The starting design was a helical minibinder of 84 residues, set against restriction endonuclease subunit S from Mycoplasmopsis cynos, possibly a single domain of that protein. All structures and binding effects described here were predicted by computer, and none was measured.

Target sequence: MGNLYQFGKSGGTPLSSNKEFYNGHIPFLSITDISNSDTYIYKTEKNITLKGLKNSSAWIVPKDSISLAMYASIGKVILKNNVSTSQFIFNMVFSDELNLRDFIFYALKRMELLKLWNSLSSSRHNQI

Starting binder sequence: MLNEKNLTDEDWKELNKKQGKITDKKRKAFYSLSKEEQKKIVKEMIEAQENGEDPEPLSFEYGIDYQDIYEVGGEEALKEFLEQ

Structure prediction before any mutation:
Amino acid sequence: MGNLYQFGKSGGTPLSSNKEFYNGHIPFLSITDISNSDTYIYKTEKNITLKGLKNSSAWIVPKDSISLAMYASIGKVILKNNVSTSQFIFNMVFSDELNLRDFIFYALKRMELLKLWNSLSSSRHNQI
Amino acid sequence: MLNEKNLTDEDWKELNKKQGKITDKKRKAFYSLSKEEQKKIVKEMIEAQENGEDPEPLSFEYGIDYQDIYEVGGEEALKEFLEQ
Repeated sequence: MGNLYQFGKSGGTPLSSNKEFYNGHIPFLSITDISNSDTYIYKTEKNITLKGLKNSSAWIVPKDSISLAMYASIGKVILKNNVSTSQFIFNMVFSDELNLRDFIFYALKRMELLKLWNSLSSSRHNQI
Repeated sequence: MLNEKNLTDEDWKELNKKQGKITDKKRKAFYSLSKEEQKKIVKEMIEAQENGEDPEPLSFEYGIDYQDIYEVGGEEALKEFLEQ
């Protein structure tokens, strides 16, 4: 039996004091975007530059991934565009199993994040 | 050069591949450190969070995130980092 999703990884936040890292064309998902949404996110309030991406832990979370806020019960969303995300967001990438993604999305309320990470910690090095 | 305004699916994958090479190299070097040094770095990340400082510089320097805090320091370290 394979993994429930392809891999999971938190994002990264380019240093906010460096204005060259922001106001580019790469969407940057924040916990505020998640808290203001219901299920799907199509756009983000902020964007980062290629320079911001290259000089941080940020990476591109592909569309149709689940993004989950790490602090409190802020929420979770399904991405409808490619985005980068802040460090406070855990991202679960799915290859082609969108029915499985949907099942997991609605089941996540009942899973502790630590249990999920414990089951999936070994898959990270094989997916990037 | 990539055009940020008109990124194709392949451009997005290439961006991730380049970013992954940077962070994977750092992460590999981190795990080559002694277990005591790994734990020290994780403790530094936890202390930054507790002091209201941004842990991103340490995260990027070592190529690690919340999963590595769990791997190195276990459930207790991760809970402490998340301030549970």

The binder's opening loop and first helix lay along target His25, Leu50 and Ile60, and its third helix met the target loops around Thr13 and Ser57. Its fourth and fifth helices covered a largely nonpolar patch that included target Met70, Phe90 and Trp117, while binder Asp65 and Asp68 formed salt bridges with target Arg124. Each variant was compared with the incumbent, the best design up to that point.

Binding with R27I+F60E+D65A was predicted to worsen, and the variant could not be placed reliably on the target. Binder Arg27 had sat near the like charge of target Arg124, Phe60 had rested against target Asn55 and Ser56, and Asp65 had bonded to target Ser10 and Arg124. Losing the ring or the acid may have outweighed any relief from repulsion. The starting design stayed.

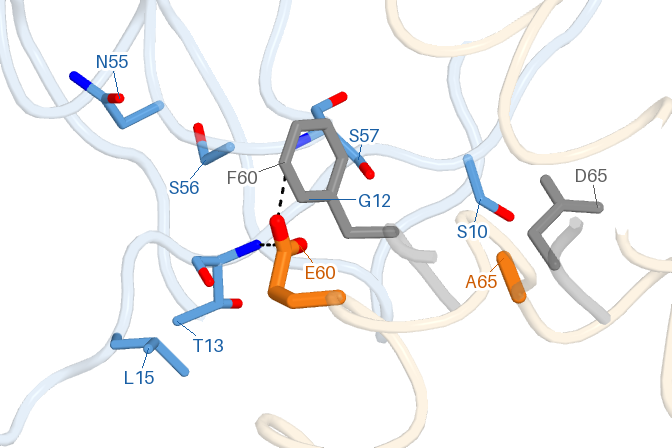
F60E and D65A near target Ser10, Asn55 and Ser56, with old side chains gray, new ones orange and target residues blue. These views use one predicted model apiece and draw its polar contacts as dashes; some don't hold up in repeat predictions, and the text doesn't count them.

The E83N variant's modelled grip was about as tight as before. Neither the acid nor the amide at this loop position near the binder's end made lasting contact with the target, which probably explained the indifference. It was not kept.

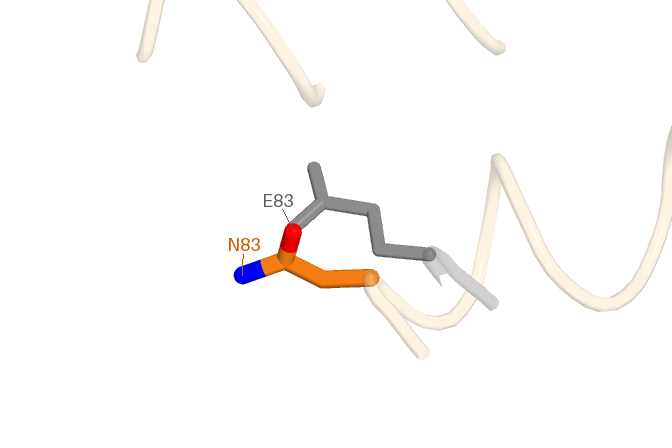
E83N, with no target residue close enough to be drawn.

When G20A was put into the binder, predicted affinity held. Alanine generally suits a helix better than glycine, but neither engaged the target steadily from this site in the first helix. Binder Tyr66 lost its hydrogen bond to the backbone of target Gln87 at no evident net cost. The incumbent was unchanged.

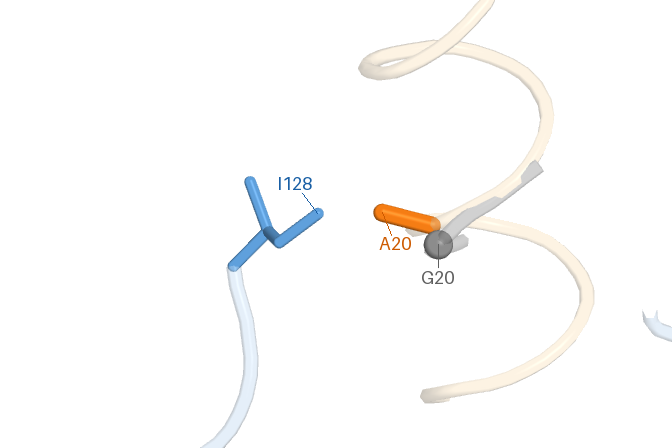
G20A with target Ile128.

With E4K+N16G+Q19L, computed recognition of the target deteriorated sharply, and no dependable arrangement of the complex emerged. All three original residues had hydrogen-bonded to target backbone: Glu4 at His25 and Leu50, Asn16 at Ile60, and Gln19 at Leu53, Ser56 and Ala58. Exposed backbone needs well-placed polar partners, which a reversed charge, a missing side chain and a hydrocarbon were unlikely to supply. The variant was discarded, with no way to apportion the loss.

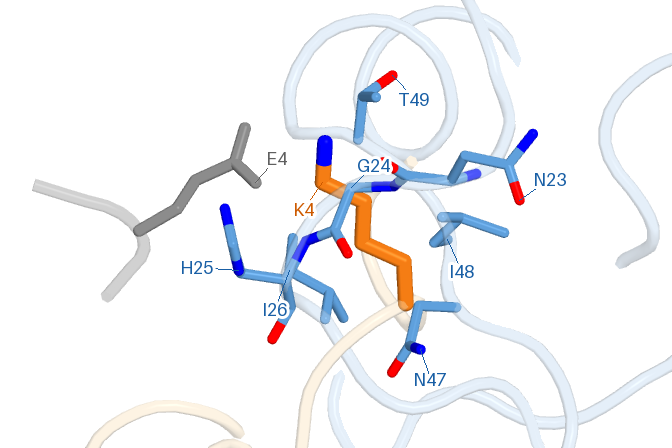
E4K, shown in the incumbent's pose, near target Gly24, His25, Ile26 and Thr49.

Following Y66M, the binder was predicted to bind more strongly. In the fourth helix, tyrosine had touched target Ser10, Met70, Gln87 and Trp117, whereas methionine kept just the nonpolar Met70 and Trp117. Binder Gln49 and Phe81 now reached target Phe88, although Asp65 lost a hydrogen bond to target Ser10. A slimmer, flexible side chain may have let the surrounding surfaces settle together. This variant became the incumbent.

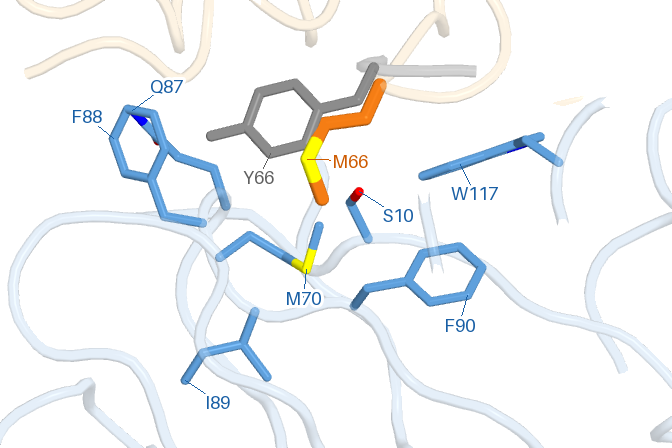
Y66M among target Ser10, Met70, Gln87, Phe88 and Trp117.

Binding with Q67M improved in the model. Glutamine had hydrogen-bonded to target Arg124 and the backbone of Gly8 while lying against Phe90 and Trp117. Methionine gave up those bonds, kept both aromatic neighbours and reached target Leu120. Burying a nonpolar side chain here was apparently worth more than the amide's bonds, and Met67 was carried forward.

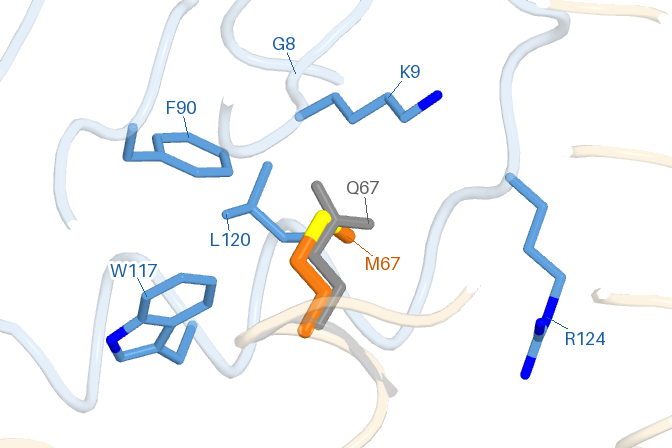
Q67M among target Gly8, Phe90, Trp117, Leu120 and Arg124.

The D65N variant's predicted grip was looser. Aspartate, in the loop before the fourth helix, had accepted a hydrogen bond from the backbone of target Ser10, whereas asparagine bonded to that residue's side chain. Binder Glu56 also lost its bond to the backbone of target Thr13. Since the two side chains are similar in shape, the negative charge probably mattered in this region near target Lys9 and Arg124. Asp65 stayed.

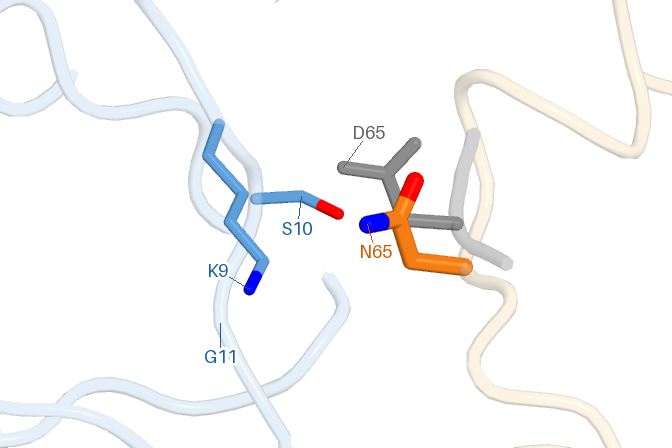
D65N beside target Lys9, Ser10 and Gly11.

When E75K was introduced, predicted affinity fell. Glutamate in the fifth helix had leaned on target Leu114, and lysine found no regular partner. The lost packing may have contributed, but no salt bridge was involved, so the contacts did not show whether the charge reversal itself mattered. Glu75 was retained.

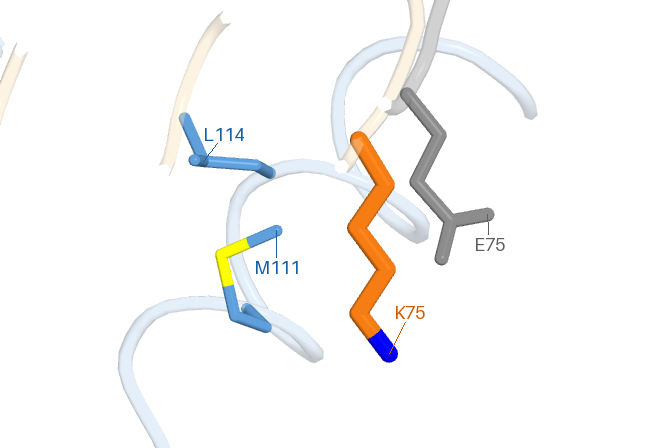
E75K near target Met111 and Leu114.

With P55G, modelled recognition deteriorated severely, leaving no trustworthy placement on the target. Proline, at the start of the third helix, had only grazed target Gln87 and Phe88, too little to explain such a loss. More plausibly, its rigid ring held the backbone in a shape that flexible glycine could not maintain, positioning the neighbouring Glu56. Pro55 remained.

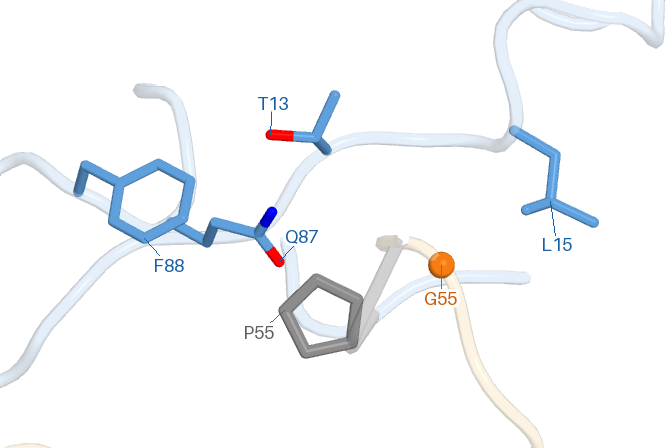
P55G, shown in the incumbent's pose, near target Thr13, Leu15, Gln87 and Phe88.

Following F60Y, the binder was expected to bind about as strongly as before. The ring still lay against target Asn55 and Ser56, and the new hydroxyl bonded to the backbone of target Lys54. Meanwhile binder Gln19 lost its bonds to the backbone of target Leu53 and Ser56, so gain and loss may have cancelled. The incumbent stood.

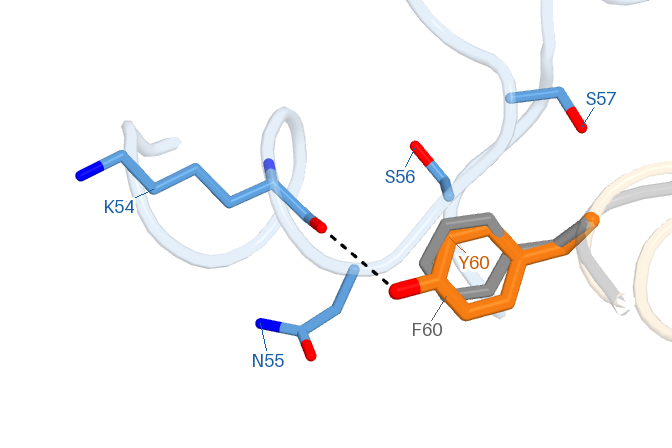
F60Y beside target Lys54, Asn55, Ser56 and Ser57.

Binding with W12I+G20A+E83N was predicted to improve. In the first helix, Ile12 kept tryptophan's contacts with target Ile60 and Asn82 but left Ile26, which binder Glu4 and Leu7 now touched instead. Ala20 brushed target Lys9, and Asn83 settled against target Tyr71. G20A and E83N had each been neutral on an earlier design, which hinted that the smaller residue at position 12 helped, but W12I was never tested alone and the effect could have been joint. All three were carried forward.

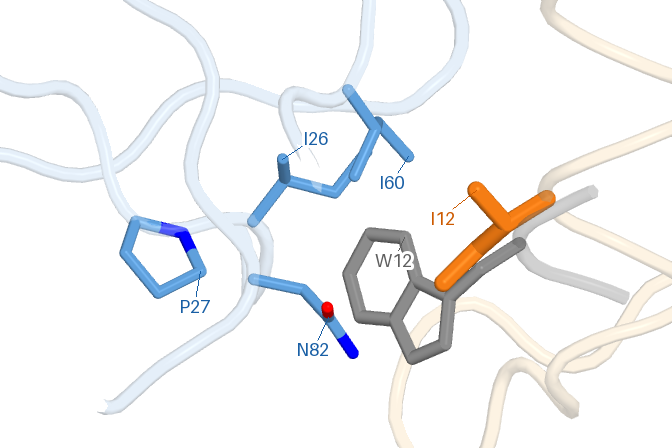
W12I among target Ile26, Pro27, Ile60 and Asn82.

The S59Q+F60Y variant's computed grip was tighter. Serine in the third helix had scarcely reached target Ser57, while the longer glutamine lay against it and hydrogen-bonded to the backbone of target Gly11. Tyr60 again added a bond to the backbone of target Lys54. Because F60Y alone had earlier made little difference, glutamine was the likelier source of the gain. The pair entered the incumbent.

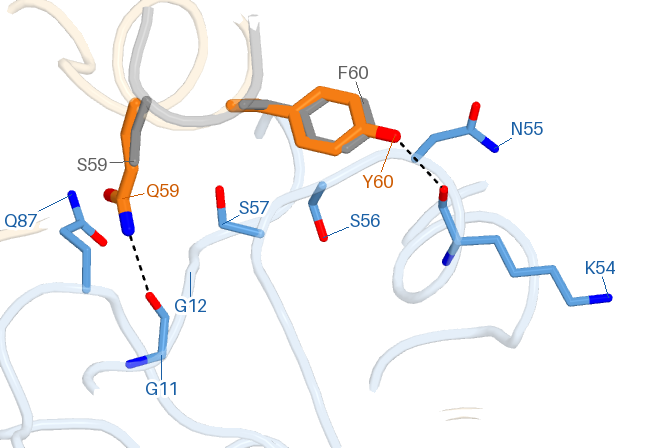
S59Q and F60Y near target Gly11, Lys54, Asn55, Ser56 and Ser57.

When Y70N was put into the binder, predicted affinity held roughly level. Tyrosine in the fourth helix had covered target Leu114 and Trp117, whereas asparagine only skimmed target Asn118. The salt bridge between binder Asp65 and target Arg124 also disappeared, and binder Leu15 gained contact with target Leu53. The contacts did not readily explain why these losses cost so little. Tyr70 stayed.

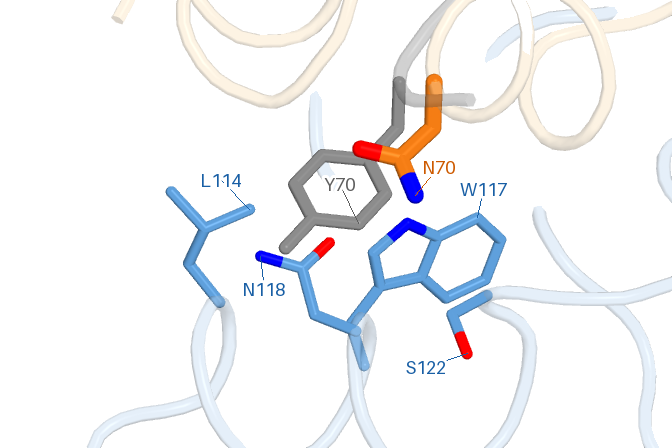
Y70N near target Leu114, Trp117 and Asn118.

With N16T, recognition of the target was predicted to deteriorate. Asparagine had fitted against target Trp59 and Ile60 and hydrogen-bonded to the Ile60 backbone. Threonine touched both only lightly and made no such bond. Being polar was evidently not enough, as the short, branched side chain seemed unable to reach where the amide had. Asn16 was kept.

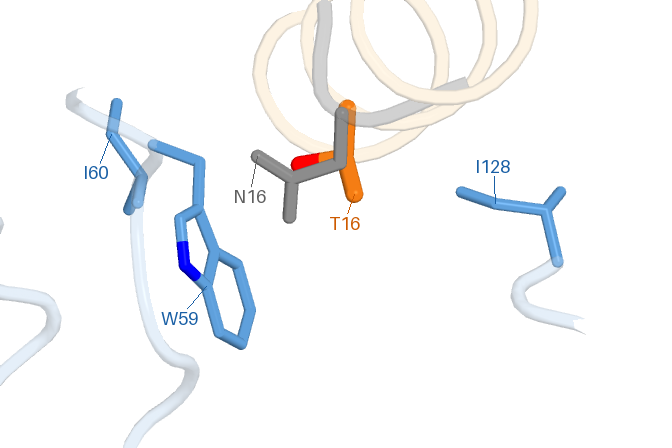
N16T beside target Trp59 and Ile60.

Following Q59S, the binder bound more weakly in the model. Restoring serine removed the hydrogen bond to the backbone of target Gly11 and most of the contact with target Ser57. Farther away, binder Leu82 and Gln84 lost their hold on target Ala72. Since Tyr60 was still present, this reversal isolated the benefit of Gln59, probably a matter of its reach. Glutamine remained.

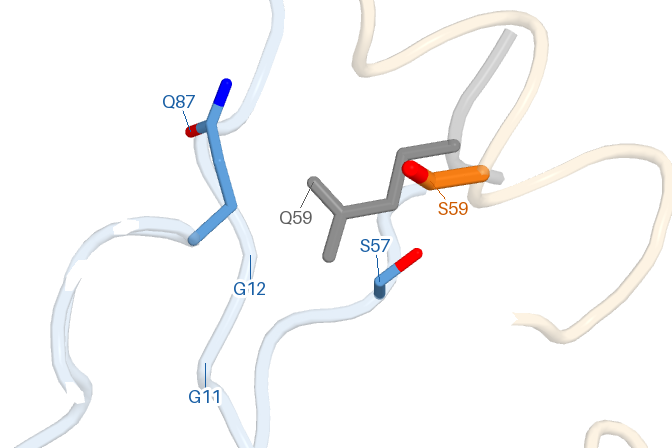
Q59S near target Gly11, Gly12 and Ser57.

Binding with Q49H+D54A was predicted to worsen. In the second helix, Gln49 had touched target Tyr71 and Phe88, but histidine kept only Phe88. In the following loop, Asp54 had lightly met target Thr13, Leu15, Ser16 and Gln87, and alanine grazed only Gln87. Binder Glu56 also lost hydrogen bonds to target Thr13 and Ser57. Either replacement could have unsettled this region, and neither was adopted.

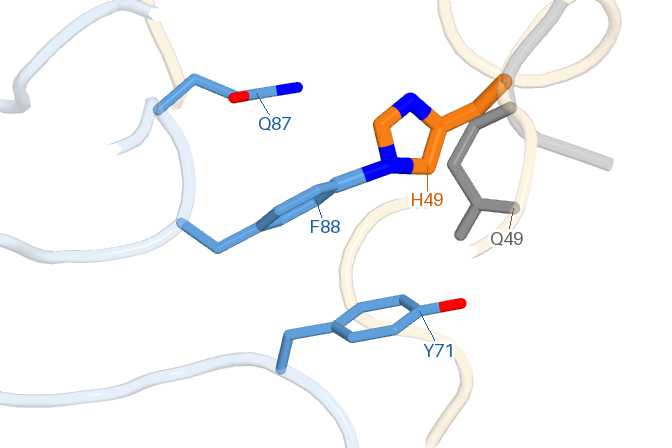
Q49H near target Tyr71, Gln87 and Phe88.

The I22K+Q49H+P55D variant's modelled grip was looser. Lys22 came within light contact of target Lys54, a like charge, where isoleucine had had no regular partner. His49 again missed target Tyr71. Asp55 gained a hydrogen bond to target Gln87 but sacrificed proline's rigidity, and binder Asn83 and Gln84 slipped from target Tyr71 and Ala72. Any of these changes might have been responsible, and the incumbent stood.

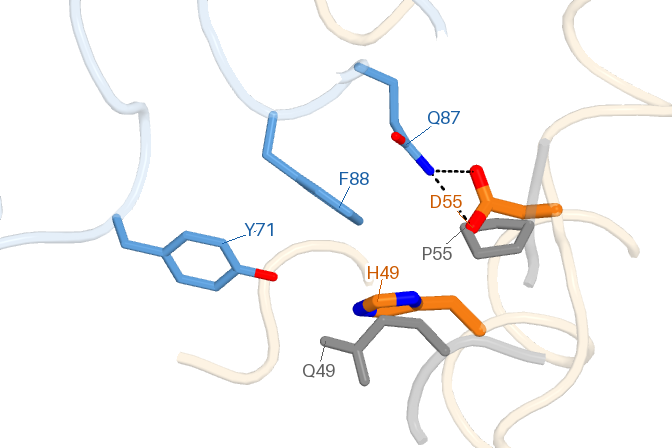
Q49H and P55D near target Tyr71, Gln87 and Phe88.

When R27A+L78I+L82I was introduced, predicted affinity fell. Ala27 removed a positive charge near target Arg124. In the fifth helix, Ile78 kept leucine's contact with target Trp117, while Ile82 kept target Met70 and Ala72 and added Tyr71 and Trp117. These seemingly favorable contacts did not explain the outcome. Isoleucine's branching near the backbone may have suited the helix less well, or Arg27 may have had an unseen role. The variant was set aside.

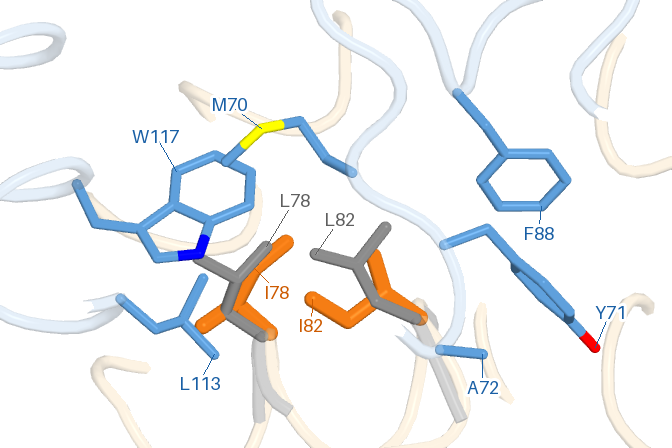
L78I and L82I near target Met70, Tyr71, Ala72 and Trp117.

With R27D+M67L+L82A, computed recognition deteriorated. Asp27 formed no salt bridge with target Arg124 despite its opposite charge. Leu67 kept methionine's contacts with target Phe90, Trp117 and Arg124, trading Ser121 for Leu120. Ala82 still touched target Met70 but lost the backbone-to-backbone hydrogen bond with target Ala72. A looser fit at the binder's end was one possible cause, though no replacement was isolated. None was kept.

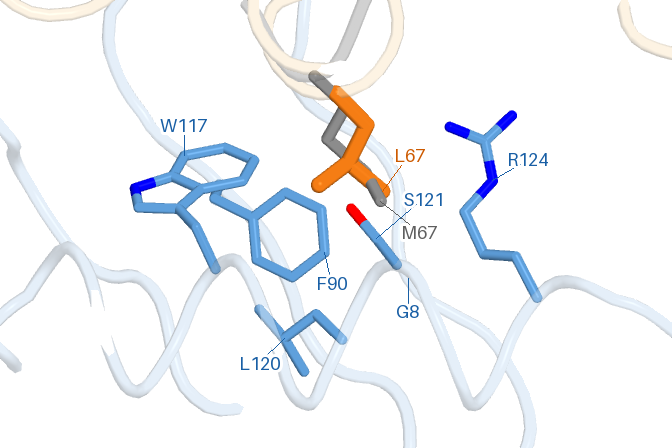
M67L among target Phe90, Trp117, Leu120, Ser121 and Arg124.

The best design overall was the one formed when S59Q+F60Y joined the earlier gains, so that it carried W12I+G20A+S59Q+F60Y+Y66M+Q67M+E83N. It was predicted to bind far better than the starting design, with a confidently modelled interface.

Final binder sequence: MLNEKNLTDEDIKELNKKQAKITDKKRKAFYSLSKEEQKKIVKEMIEAQENGEDPEPLQYEYGIDMMDIYEVGGEEALKEFLNQ

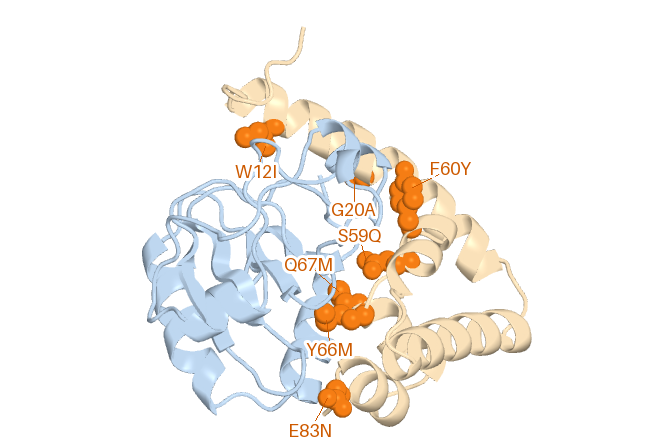
The whole final complex, with the target pale blue, the binder pale orange and side chains that differ from the start as orange spheres.

The predictions favored flexible, nonpolar side chains against the patch formed by target Met70, Phe90 and Trp117. Methionine at binder positions 66 and 67 each did better than a residue offering hydrogen bonds, with Leu78 and Leu82 packing alongside. At the target's exposed backbone, the preference was for polar side chains long enough to reach it, most clearly Asn16 at target Ile60 and Gln59 at target Gly11. Binder Glu4, Gln19 and Glu56 made similar bonds but were not tested singly. The models also favored acids at binder positions 65 and 75, proline at 55 and, as part of a combination, isoleucine at 12. Position 60 accepted either phenylalanine or tyrosine, and position 70 tolerated losing its ring.

The changes to avoid, on these predictions, were glycine at binder position 55, stripping the polar groups from positions 4, 16 and 19 together, shortening the side chain at 16 or 59, and neutralizing Asp65 or reversing Glu75. Histidine at 49 and replacements of Arg27 or Leu82 appeared only in combinations predicted to bind more weakly, so they warranted caution without individual blame.